The binder covered a largely nonpolar helical face on a tail fiber assembly protein from Herbaspirillum, along with the neighbouring loop that ends the target's chain. It was a nanobody, numbered here sequentially along its chain rather than by an antibody scheme. All structures and effects below were computed by a prediction model, and real binding may differ.

Target sequence: MQTFAIIEKDMVVNIVLSDDTEQLARGLAQGQRAEGLPTDSSVAIGDRYAKGKFISCDRSPAPLALDMEQVLARNKVTYTGLMTIAGMAIEPLKDAAELGQATAEELSALAAWRQYRIDLSRVNLSADPVEWPAEPSATP

Starting nanobody: QVQLVESGGGLVQPGGRLRLSCAASGFRFFLFDMQWYRQSPGTERELVAAIDRVPFLTDYGDSVKGRFTISRDNAKTTVYLEMNSLKPEDTATYYCSATRRDEVYWGRGTQVTVSS

In silico complex, binder last:
């Protein structure tokens, strides 16, 4: 697990923990980049980053709420998308089951996707990283 | 039957614009990540753009960043590539692909030619 500064327009806009640099890179907004920090780094949100160096700004202690707000916002976008996907997978299977037309495979898929949606509803969106439930392999 | 059908290719002048479409059928489109690749004769196929199914994160090859935009429409089961400021180096066959776990589907490609 390593600490990274998220930089936009030469400004540190977030500080995050990650052990997967490819996943971190895919989560960056347009115009952002990540730079690794030592474990004991004093780099804070609001510092500048120029020519490979961090430059401290004159400010009060770093506000924890900004880091948590960004994590929560990103997790809510993912949550909403995954819940939408789960609903789209479930509804035709549910219809087939209710009309008595579902195959054994469709009933198994319905159960798996319903369990997945239940697990999604219980995710702690404030966690960093979130442990997302595994999506069912069953194709609805 | 799974199908990915690319369209919108053609001949265009340098600096021009094209919009590619890839119409998908025969699979649950909303479960898949989508990509555009391209290949010129004598070269390996290279990634142009990718878009995740959730949360619609995008990624681009370095040579097309800022000029190309990938998007998707799950209701129309279609992925798009908006290509602006086209250069002769963008001349290639463009392929649509769909991926999920160990499933990969490819389209047959559409030709884009940028000539002076």
């Amino acid at each position: 697990m390593q600490t990274f500064a998220i930089i936009e327009k030469d400004m540190v806009v977030n500080i995050v923990l990650s052990d997967d640099t490819e996943q971190l890179a895919r989560g960056l907004a347009q115009g952002q980049r990540a730079e690794g920090l030592p474990t004991d780094s004093s780099v804070a949100i609001g510092d500048r980053y120029a020519k490979g160096k961090f430059i401290s700004c004159d400010r009060s202690p770093a506000p924890l709420a900004l880091d948590m707000e960004q994590v929560l916002a990103r997790n809510k976008v993912t949550y909403t998308g995954l819940m939408t996907i789960a609903g789209m997978a479930i509804e035709p299977l549910k219809d087939a089951a209710e009309l008595g037309q579902a195959t054994a495979e469709e009933l198994s898929a319905l159960a798996a996707w319903r369990q997945y949606r239940i697990d999604l509803s219980r995710v702690n969106l404030s966690a960093d990283p979130v442990e997302w439930p595994a999506e069912p392999s069953a194709t609805p | 039957q799974v199908q990915l059908v690319e369209s919108g290719g053609g001949l265009v002048q340098p600096g021009g614009r094209l919009r590619l479409s890839c119409a998908a059928s025969g699979f649950r489109f909303f479960l898949f990540d989508m990509q555009w690749y391209r290949q010129s004769p004598g070269t390996e196929r290279e990634l142009v753009a990718a878009i995740d199914r959730v949360p619609f994160l995008t990624d681009y090859g370095d040579s097309v960043k800022g000029r190309f935009t990938i998007s998707r429409d799950n209701a129309k089961t279609t992925v798009y590539l908006e290509m602006n400021s086209l250069k002769p180096e963008d001349t290639a066959t463009y392929y649509c692909s769909a991926t999920r776990r160990d499933e990969v589907y490819w389209g047959r490609g559409t030709q884009v030619t940028v000539s002076s």

In the binder's CDR1, Phe30 lay against the target's Ile85, Met88 and Ala89, and Leu31 against Trp113 and Pro140. Arg53, Val54 and Pro55 of CDR2 followed the target helix from Val77 to Ile85, while Arg100 and Arg101 of CDR3 met the terminal loop. Each round was compared with the reference, the best design up to that point.

Round 1 made the changes R28S, R53K and L57G. The binder's Arg28 had grazed the target's Met88, Thr139 and Pro140, Arg53 had rested on Ile85 while forming a salt bridge with Glu135, and Leu57 had no lasting contact. The predicted effect was strongly negative, and the binder could not be placed reliably. Lysine keeps the charge but is shorter than arginine, which may have mattered, although the three changes could not be separated.

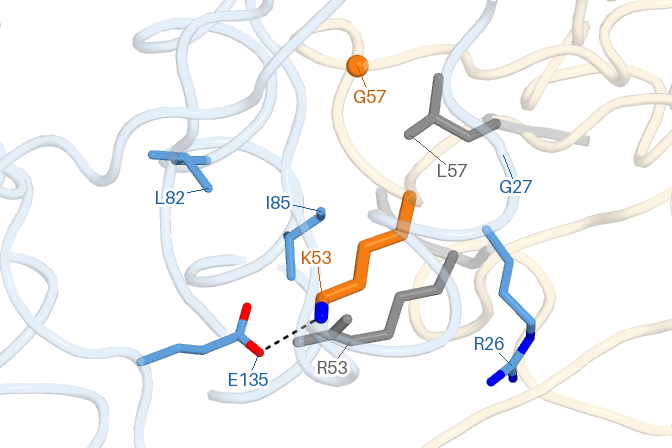
R53K and L57G, with old side chains in gray, new ones in orange and the target's Arg26, Gly27, Leu82, Ile85 and Glu135 in blue. Each close-up shows one of several predicted models, with close polar atoms joined by dashes; the text goes by what most predictions agree on, which may be fewer bonds.

Round 2 combined R53H, V54Q and P55F in CDR2. Arg53 had touched the target's Ile85 and Glu135, Val54 had nestled among Thr78, Gly81, Leu82 and Ile85, and Pro55 had met Val77. Together the changes had a large negative predicted effect, leaving no trustworthy pose. One possible contributor was the long, polar glutamine, placed where a compact valine had fitted over the target's glycine.

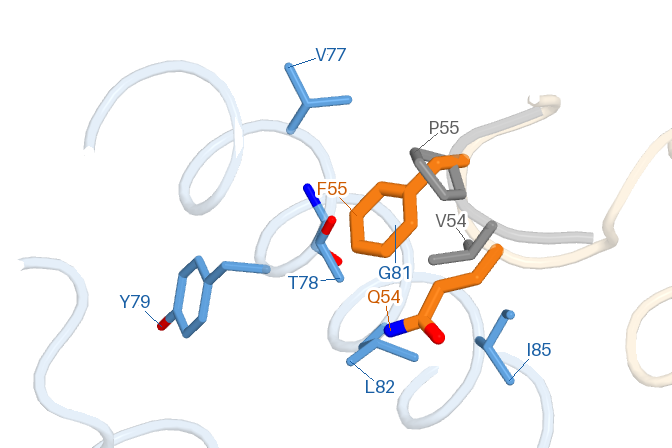
V54Q and P55F, overlaid on the reference pose, beside the target's Val77, Thr78, Gly81, Leu82 and Ile85.

Next came R28Y, F30D and R53Q. Besides the two binder arginines already described, these replaced the ring that covered the target's Ile85, Met88 and Ala89. The predicted effect was negative, and the binder's placement was uncertain. Burying aspartate against nonpolar side chains is costly and glutamine cannot form a salt bridge, so either could have contributed.

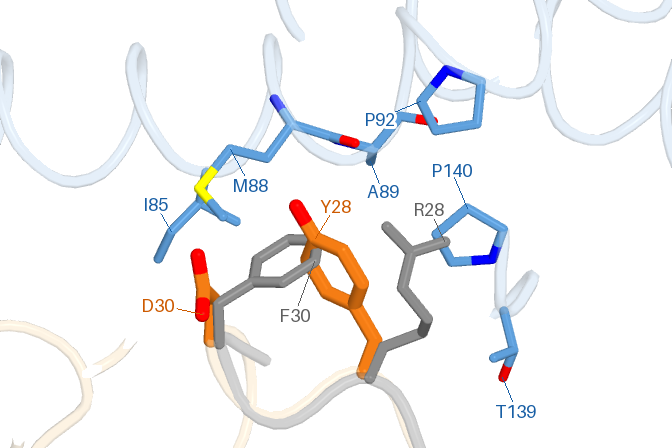
R28Y and F30D on the reference pose, near the target's Ile85, Met88, Ala89 and Pro140.

Round 4 introduced L57E and R101M. The binder's Leu57 had no steady partner, whereas Arg101 had hydrogen-bonded to the backbone of the target's Glu135 and leaned on Ser137. For this pair the predicted effect was positive. Met101 gave up the hydrogen bond but lay against both target residues, and Glu57 made no lasting contact. Methionine's flexible, uncharged chain may have suited the loop, though the lower net charge could also have helped. Both changes entered the reference.

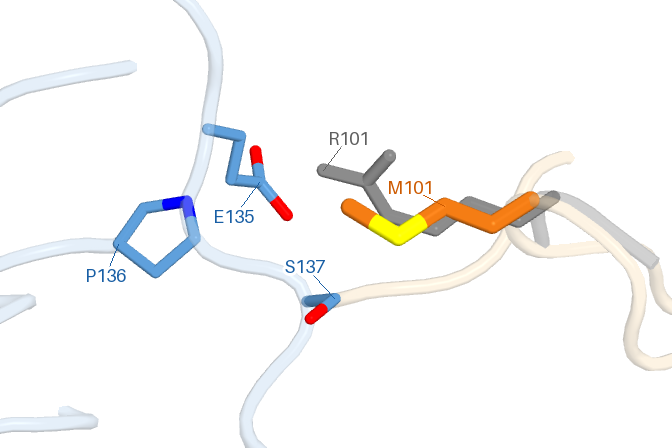
R101M beside the target's Glu135, Pro136 and Ser137.

R28V and R100Y followed in round 5. In the new reference, the binder's Arg28 brushed the target's Pro92, Thr139 and Pro140, while Arg100 formed a salt bridge with Glu135 and hydrogen bonds to the backbone of Pro136 and Ser137. The effect was predicted to be strongly negative, with no dependable pose. Losing the polar network of Arg100 seemed the likelier cause, since Arg28 had touched so little.

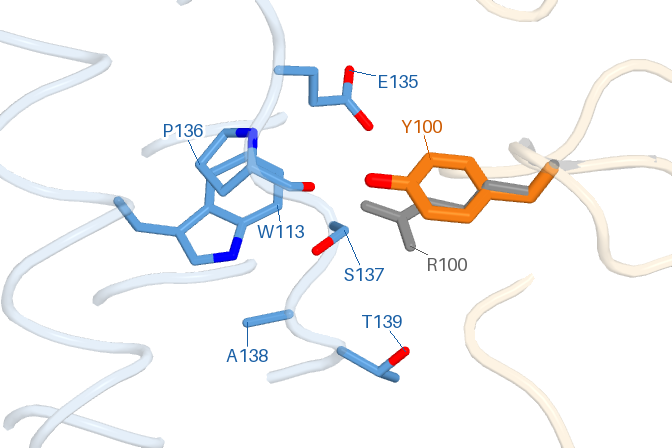
R100Y on the reference pose, with the target's Trp113 and the loop from Glu135 to Thr139.

Round 6 brought R28K, L31I and M101V. The binder's Arg28 had skimmed the end of the target chain, Leu31 had contacted Trp113 and Pro140, and Met101 had lain along Glu135 and Ser137. A negative predicted effect resulted. The binder shifted, and Lys28 settled against the target's Pro140 and hydrogen-bonded to its backbone, but Ile31 kept only Pro140 and Val101 only Ser137. The new bond apparently did not make up for the contacts lost.

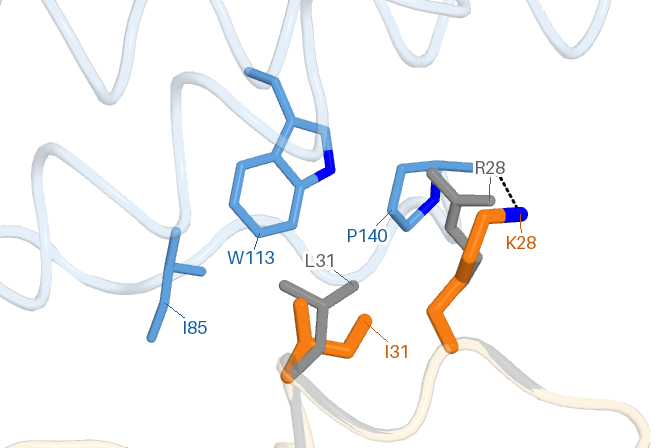
L31I and R28K, with the old binder overlaid on the new pose, near the target's Ile85, Trp113 and Pro140.

Round 7 tested P55F alone, at a proline that now only lightly touched the target's Val77 and Thr78. Its predicted effect was negative. Phe55 pressed against Val77 and Gly81, but the pose moved and the binder's Val54 lost the target's Ile85. The bulky ring probably won its own contacts at its neighbour's expense.

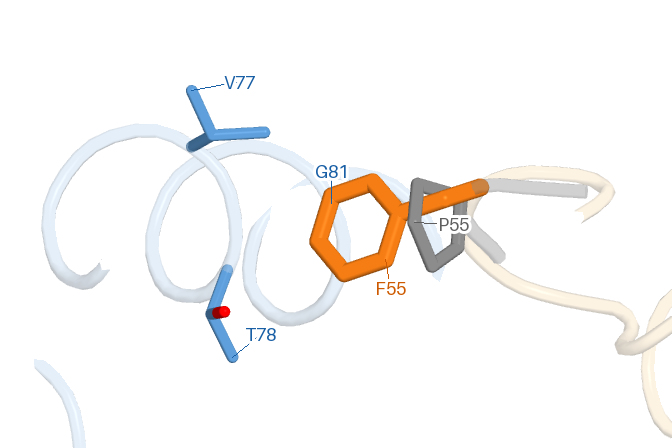
P55F, with the old binder overlaid on the new pose, beside the target's Val77, Thr78 and Gly81.

In round 8, P55D replaced the same proline next to the target's Val77 and Thr78. Here the predicted effect was strongly negative, and no reliable complex emerged. There were no contacts to interpret, but a carboxylate might have had to shed water there without gaining a charged partner.

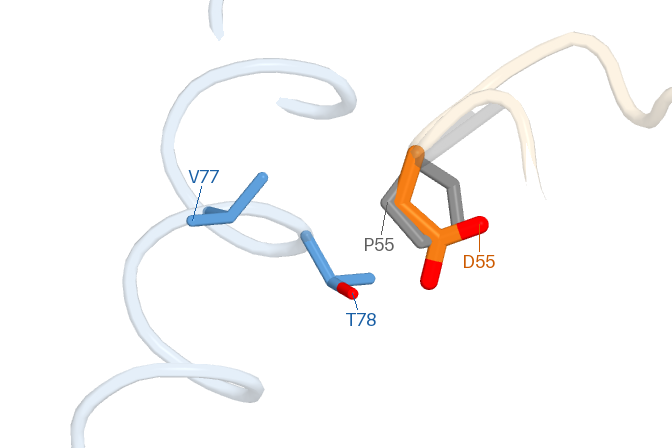
P55D on the reference pose, beside the target's Val77 and Thr78.

Round 9 combined R28P, M34L and T99E. Of these binder residues, only Arg28 had reached the target, glancing off Pro92, Thr139 and Pro140. The set had a positive predicted effect. Pro28 sat against the target's Thr139, Leu34 and Glu99 made no steady contact, and the binder's Leu31 let go of Pro140. Proline may have stiffened CDR1 in a useful shape, but the other changes could have acted indirectly, and the contacts did not settle the question. All three were carried forward.

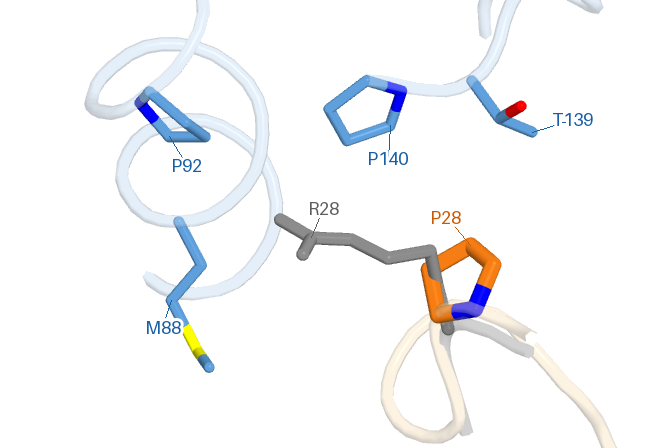
R28P among the target's Met88, Pro92, Thr139 and Pro140.

Round 10 applied R53K, V54A and R100Q. Both binder arginines had paired with the target's Glu135, and Val54 had fitted against the helix around Gly81. The predicted effect was negative by a wide margin, and the binder found no convincing position. Salt bridges and nonpolar packing were plausibly weakened together, so no single change could be blamed.

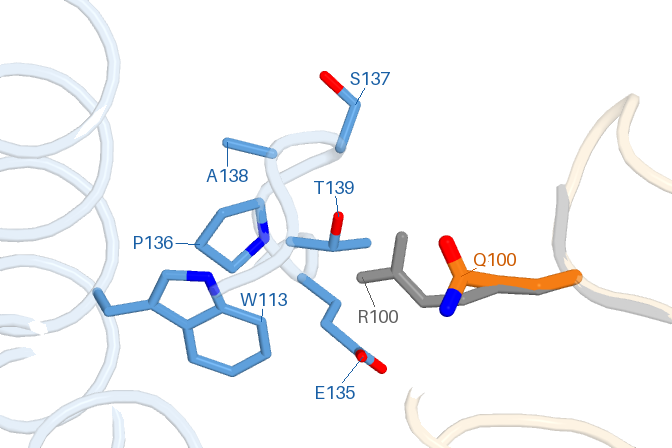
R100Q on the reference pose, near the target's Trp113, Glu135, Pro136 and Ser137.

Round 11 isolated R100Y, replacing the arginine that held the target's Glu135 and the backbone of Pro136 and Ser137. On its own it had a strongly negative predicted effect, with no reliable pose, so it could have accounted for round 5. Tyrosine can donate a hydrogen bond, but it presumably could not stand in for a charged group that engages several acceptors at once.

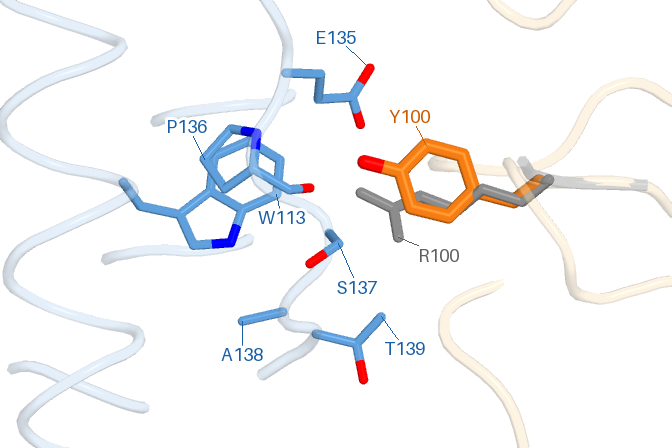
R100Y overlaid on the reference pose, beside the target's Trp113 and residues Glu135 to Thr139.

With P55T, round 12 returned to the proline that grazed the target's Val77 and Thr78. The predicted effect was positive. Thr55 made fuller contact with both residues. Being small and uncharged, threonine seemed to close the gap without the bulk of phenylalanine or the burial cost of aspartate. The change became part of the reference.

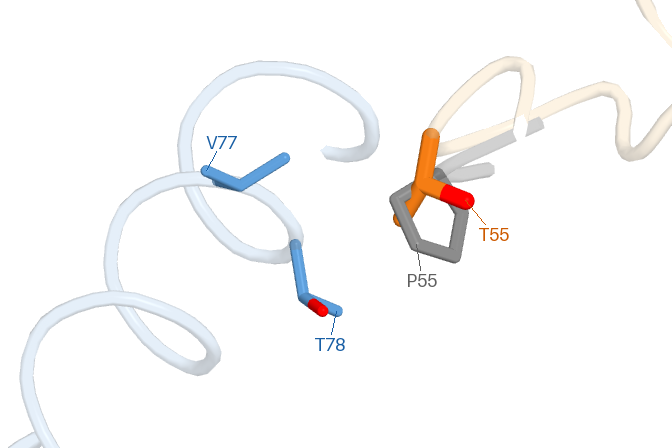
P55T beside the target's Val77 and Thr78.

Round 13 made F30I, T55V and M101Q. The binder's Phe30 had spanned the target's Ile85, Met88 and Ala89, Thr55 had met Val77 and Thr78, and Met101 had covered Glu135 and Ser137. Their joint predicted effect was strongly negative. Ile30 reached only Met88 and Gln101 only Ser137, while Val55 kept both partners. The binder's Leu31, which had come to rest on the target's Thr139, traded it for Pro140. Reduced coverage of the helix and loop was a plausible cause, though losing threonine's hydroxyl may also have counted.

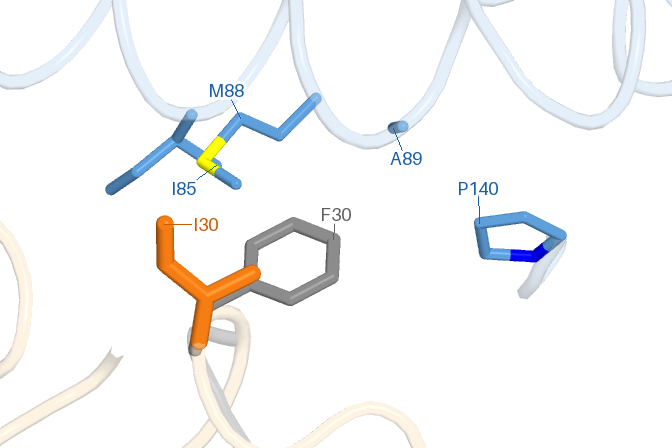
F30I with the target's Ile85, Met88, Ala89 and Pro140.

Round 14 tried R53H alone, at the arginine that lay across the target's Ile85 and paired with Glu135. This gave a large negative predicted effect and an uncertain placement. Histidine is shorter and mostly uncharged, so it probably could not fill both roles. The earlier lysine and glutamine variants were consistent with a need for arginine, although they carried other changes.

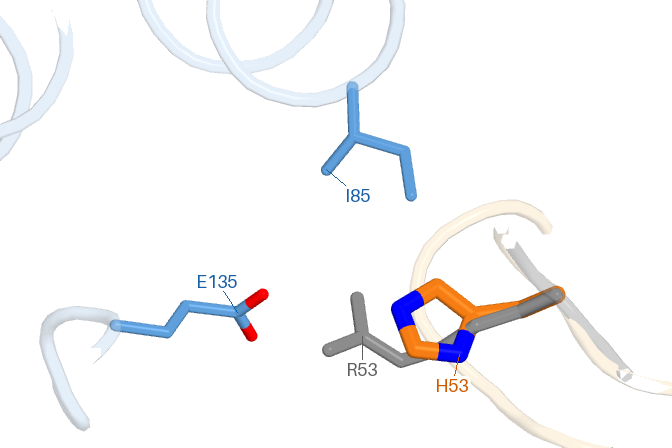
R53H on the reference pose, with the target's Ile85 and Glu135.

In round 15, R100I put a branched hydrocarbon in place of the arginine bonded to the target's Glu135, Pro136 and Ser137. The predicted effect was strongly negative, and no credible pose was found. Isoleucine's side chain offers neither charge nor hydrogen bonds, which suggested that nonpolar bulk was no substitute here.

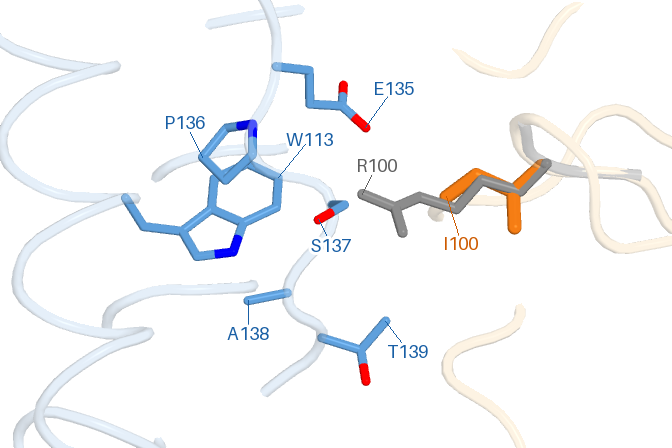
R100I on the reference pose, near the target's Trp113 and the loop around Glu135 and Ser137.

Round 16 used R100G, removing that side chain and its links to the target loop altogether. Again the effect was predicted to be strongly negative, with the pose unresolved. Since glycine has no side chain to clash, crowding alone was unlikely to explain the results at this position, though added flexibility in CDR3 may have played a part.

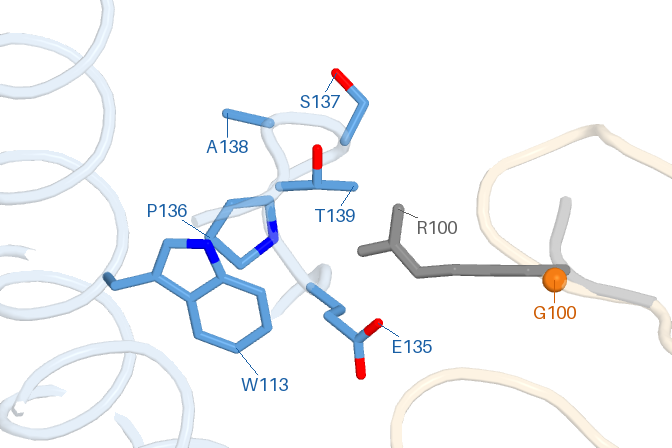
R100G on the reference pose, with the target's Trp113 and residues Glu135 to Thr139.

R100S, in round 17, placed a small hydroxyl group where arginine had reached the target's Glu135 and the adjoining backbone. It had a strongly negative predicted effect. In a shifted pose, Ser100 only brushed the target's Ala138. The binder's Leu31 moved from Thr139 to Ala138, and its Asp102 gained a hydrogen bond to Ser137 as Met101 lost contact with that residue. Serine appeared too short to rebuild the arginine's network.

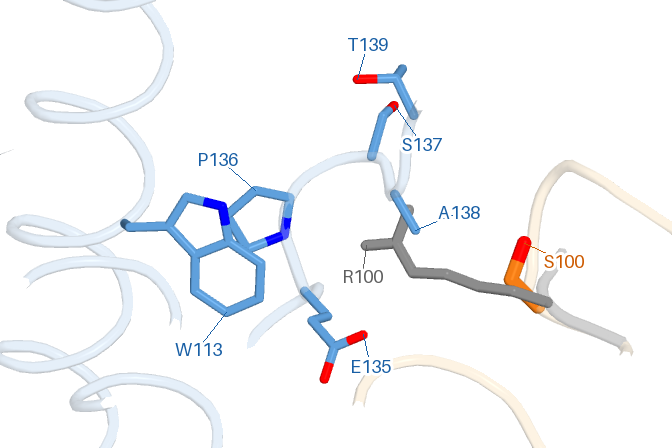
R100S beside the target's Trp113, Glu135, Ser137, Ala138 and Thr139.

Round 18 made L31Y, at the leucine lying against the target's Trp113 and Thr139. The predicted effect was large and negative. Tyr31 kept Thr139 and reached Ile85 and Ala89, but left Trp113. The binder shifted, its Phe30 losing the target's Ala89 and its Val54 losing Ile85. As in round 7, a larger ring seemed to displace residues that had already fitted well.

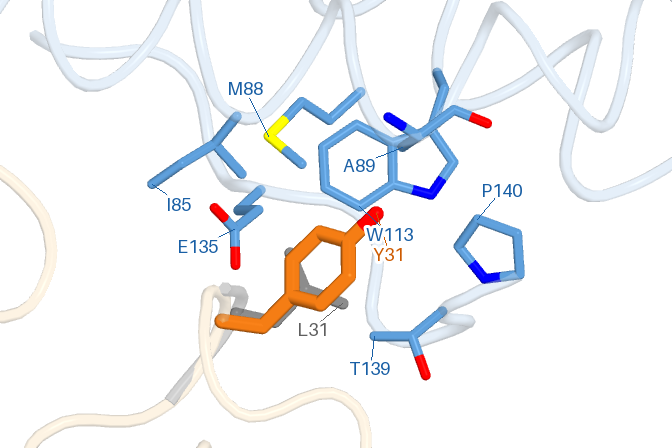
L31Y among the target's Ile85, Met88, Ala89, Trp113 and Thr139.

The best design was the reference established in round 12, carrying R28P, M34L, P55T, L57E, T99E and R101M. Relative to the start, their combined predicted effect was strongly positive, and the interface was modelled with confidence.

Final nanobody: QVQLVESGGGLVQPGGRLRLSCAASGFPFFLFDLQWYRQSPGTERELVAAIDRVTFETDYGDSVKGRFTISRDNAKTTVYLEMNSLKPEDTATYYCSAERMDEVYWGRGTQVTVSS

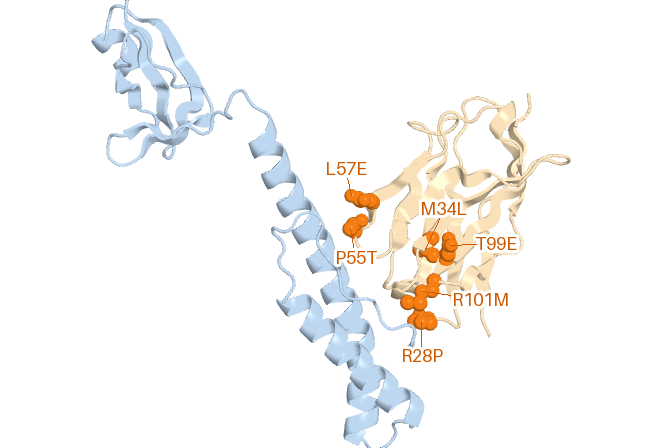
The whole final complex, with the target in pale blue, the binder in pale orange and the side chains that differ from the start as orange spheres.

Against this target, the predictions favored arginine at binder positions 53 and 100. Both formed salt bridges with the target's Glu135, the first also lying on Ile85 and the second hydrogen-bonding to the backbone of Pro136 and Ser137. Around them, the preferred binder had closely fitted nonpolar side chains: Phe30 across the target's Ile85, Met88 and Ala89, Leu31 against Trp113, and Val54 over Gly81. Positions 30 and 54 were only changed alongside others, so their requirements were less certain.

At the edges, the predictions favored a small, neutral threonine at binder position 55, against the target's Val77 and Thr78. The binder's Pro28 and Met101 also appeared to suit the terminal loop, though each arrived with changes outside the interface. The things to avoid, by these predictions, were replacing either of the two arginines, shrinking or charging the nonpolar contacts, putting aspartate at position 55, and adding aromatic rings at 31 or 55 that cost neighbouring binder residues their contact with the helix.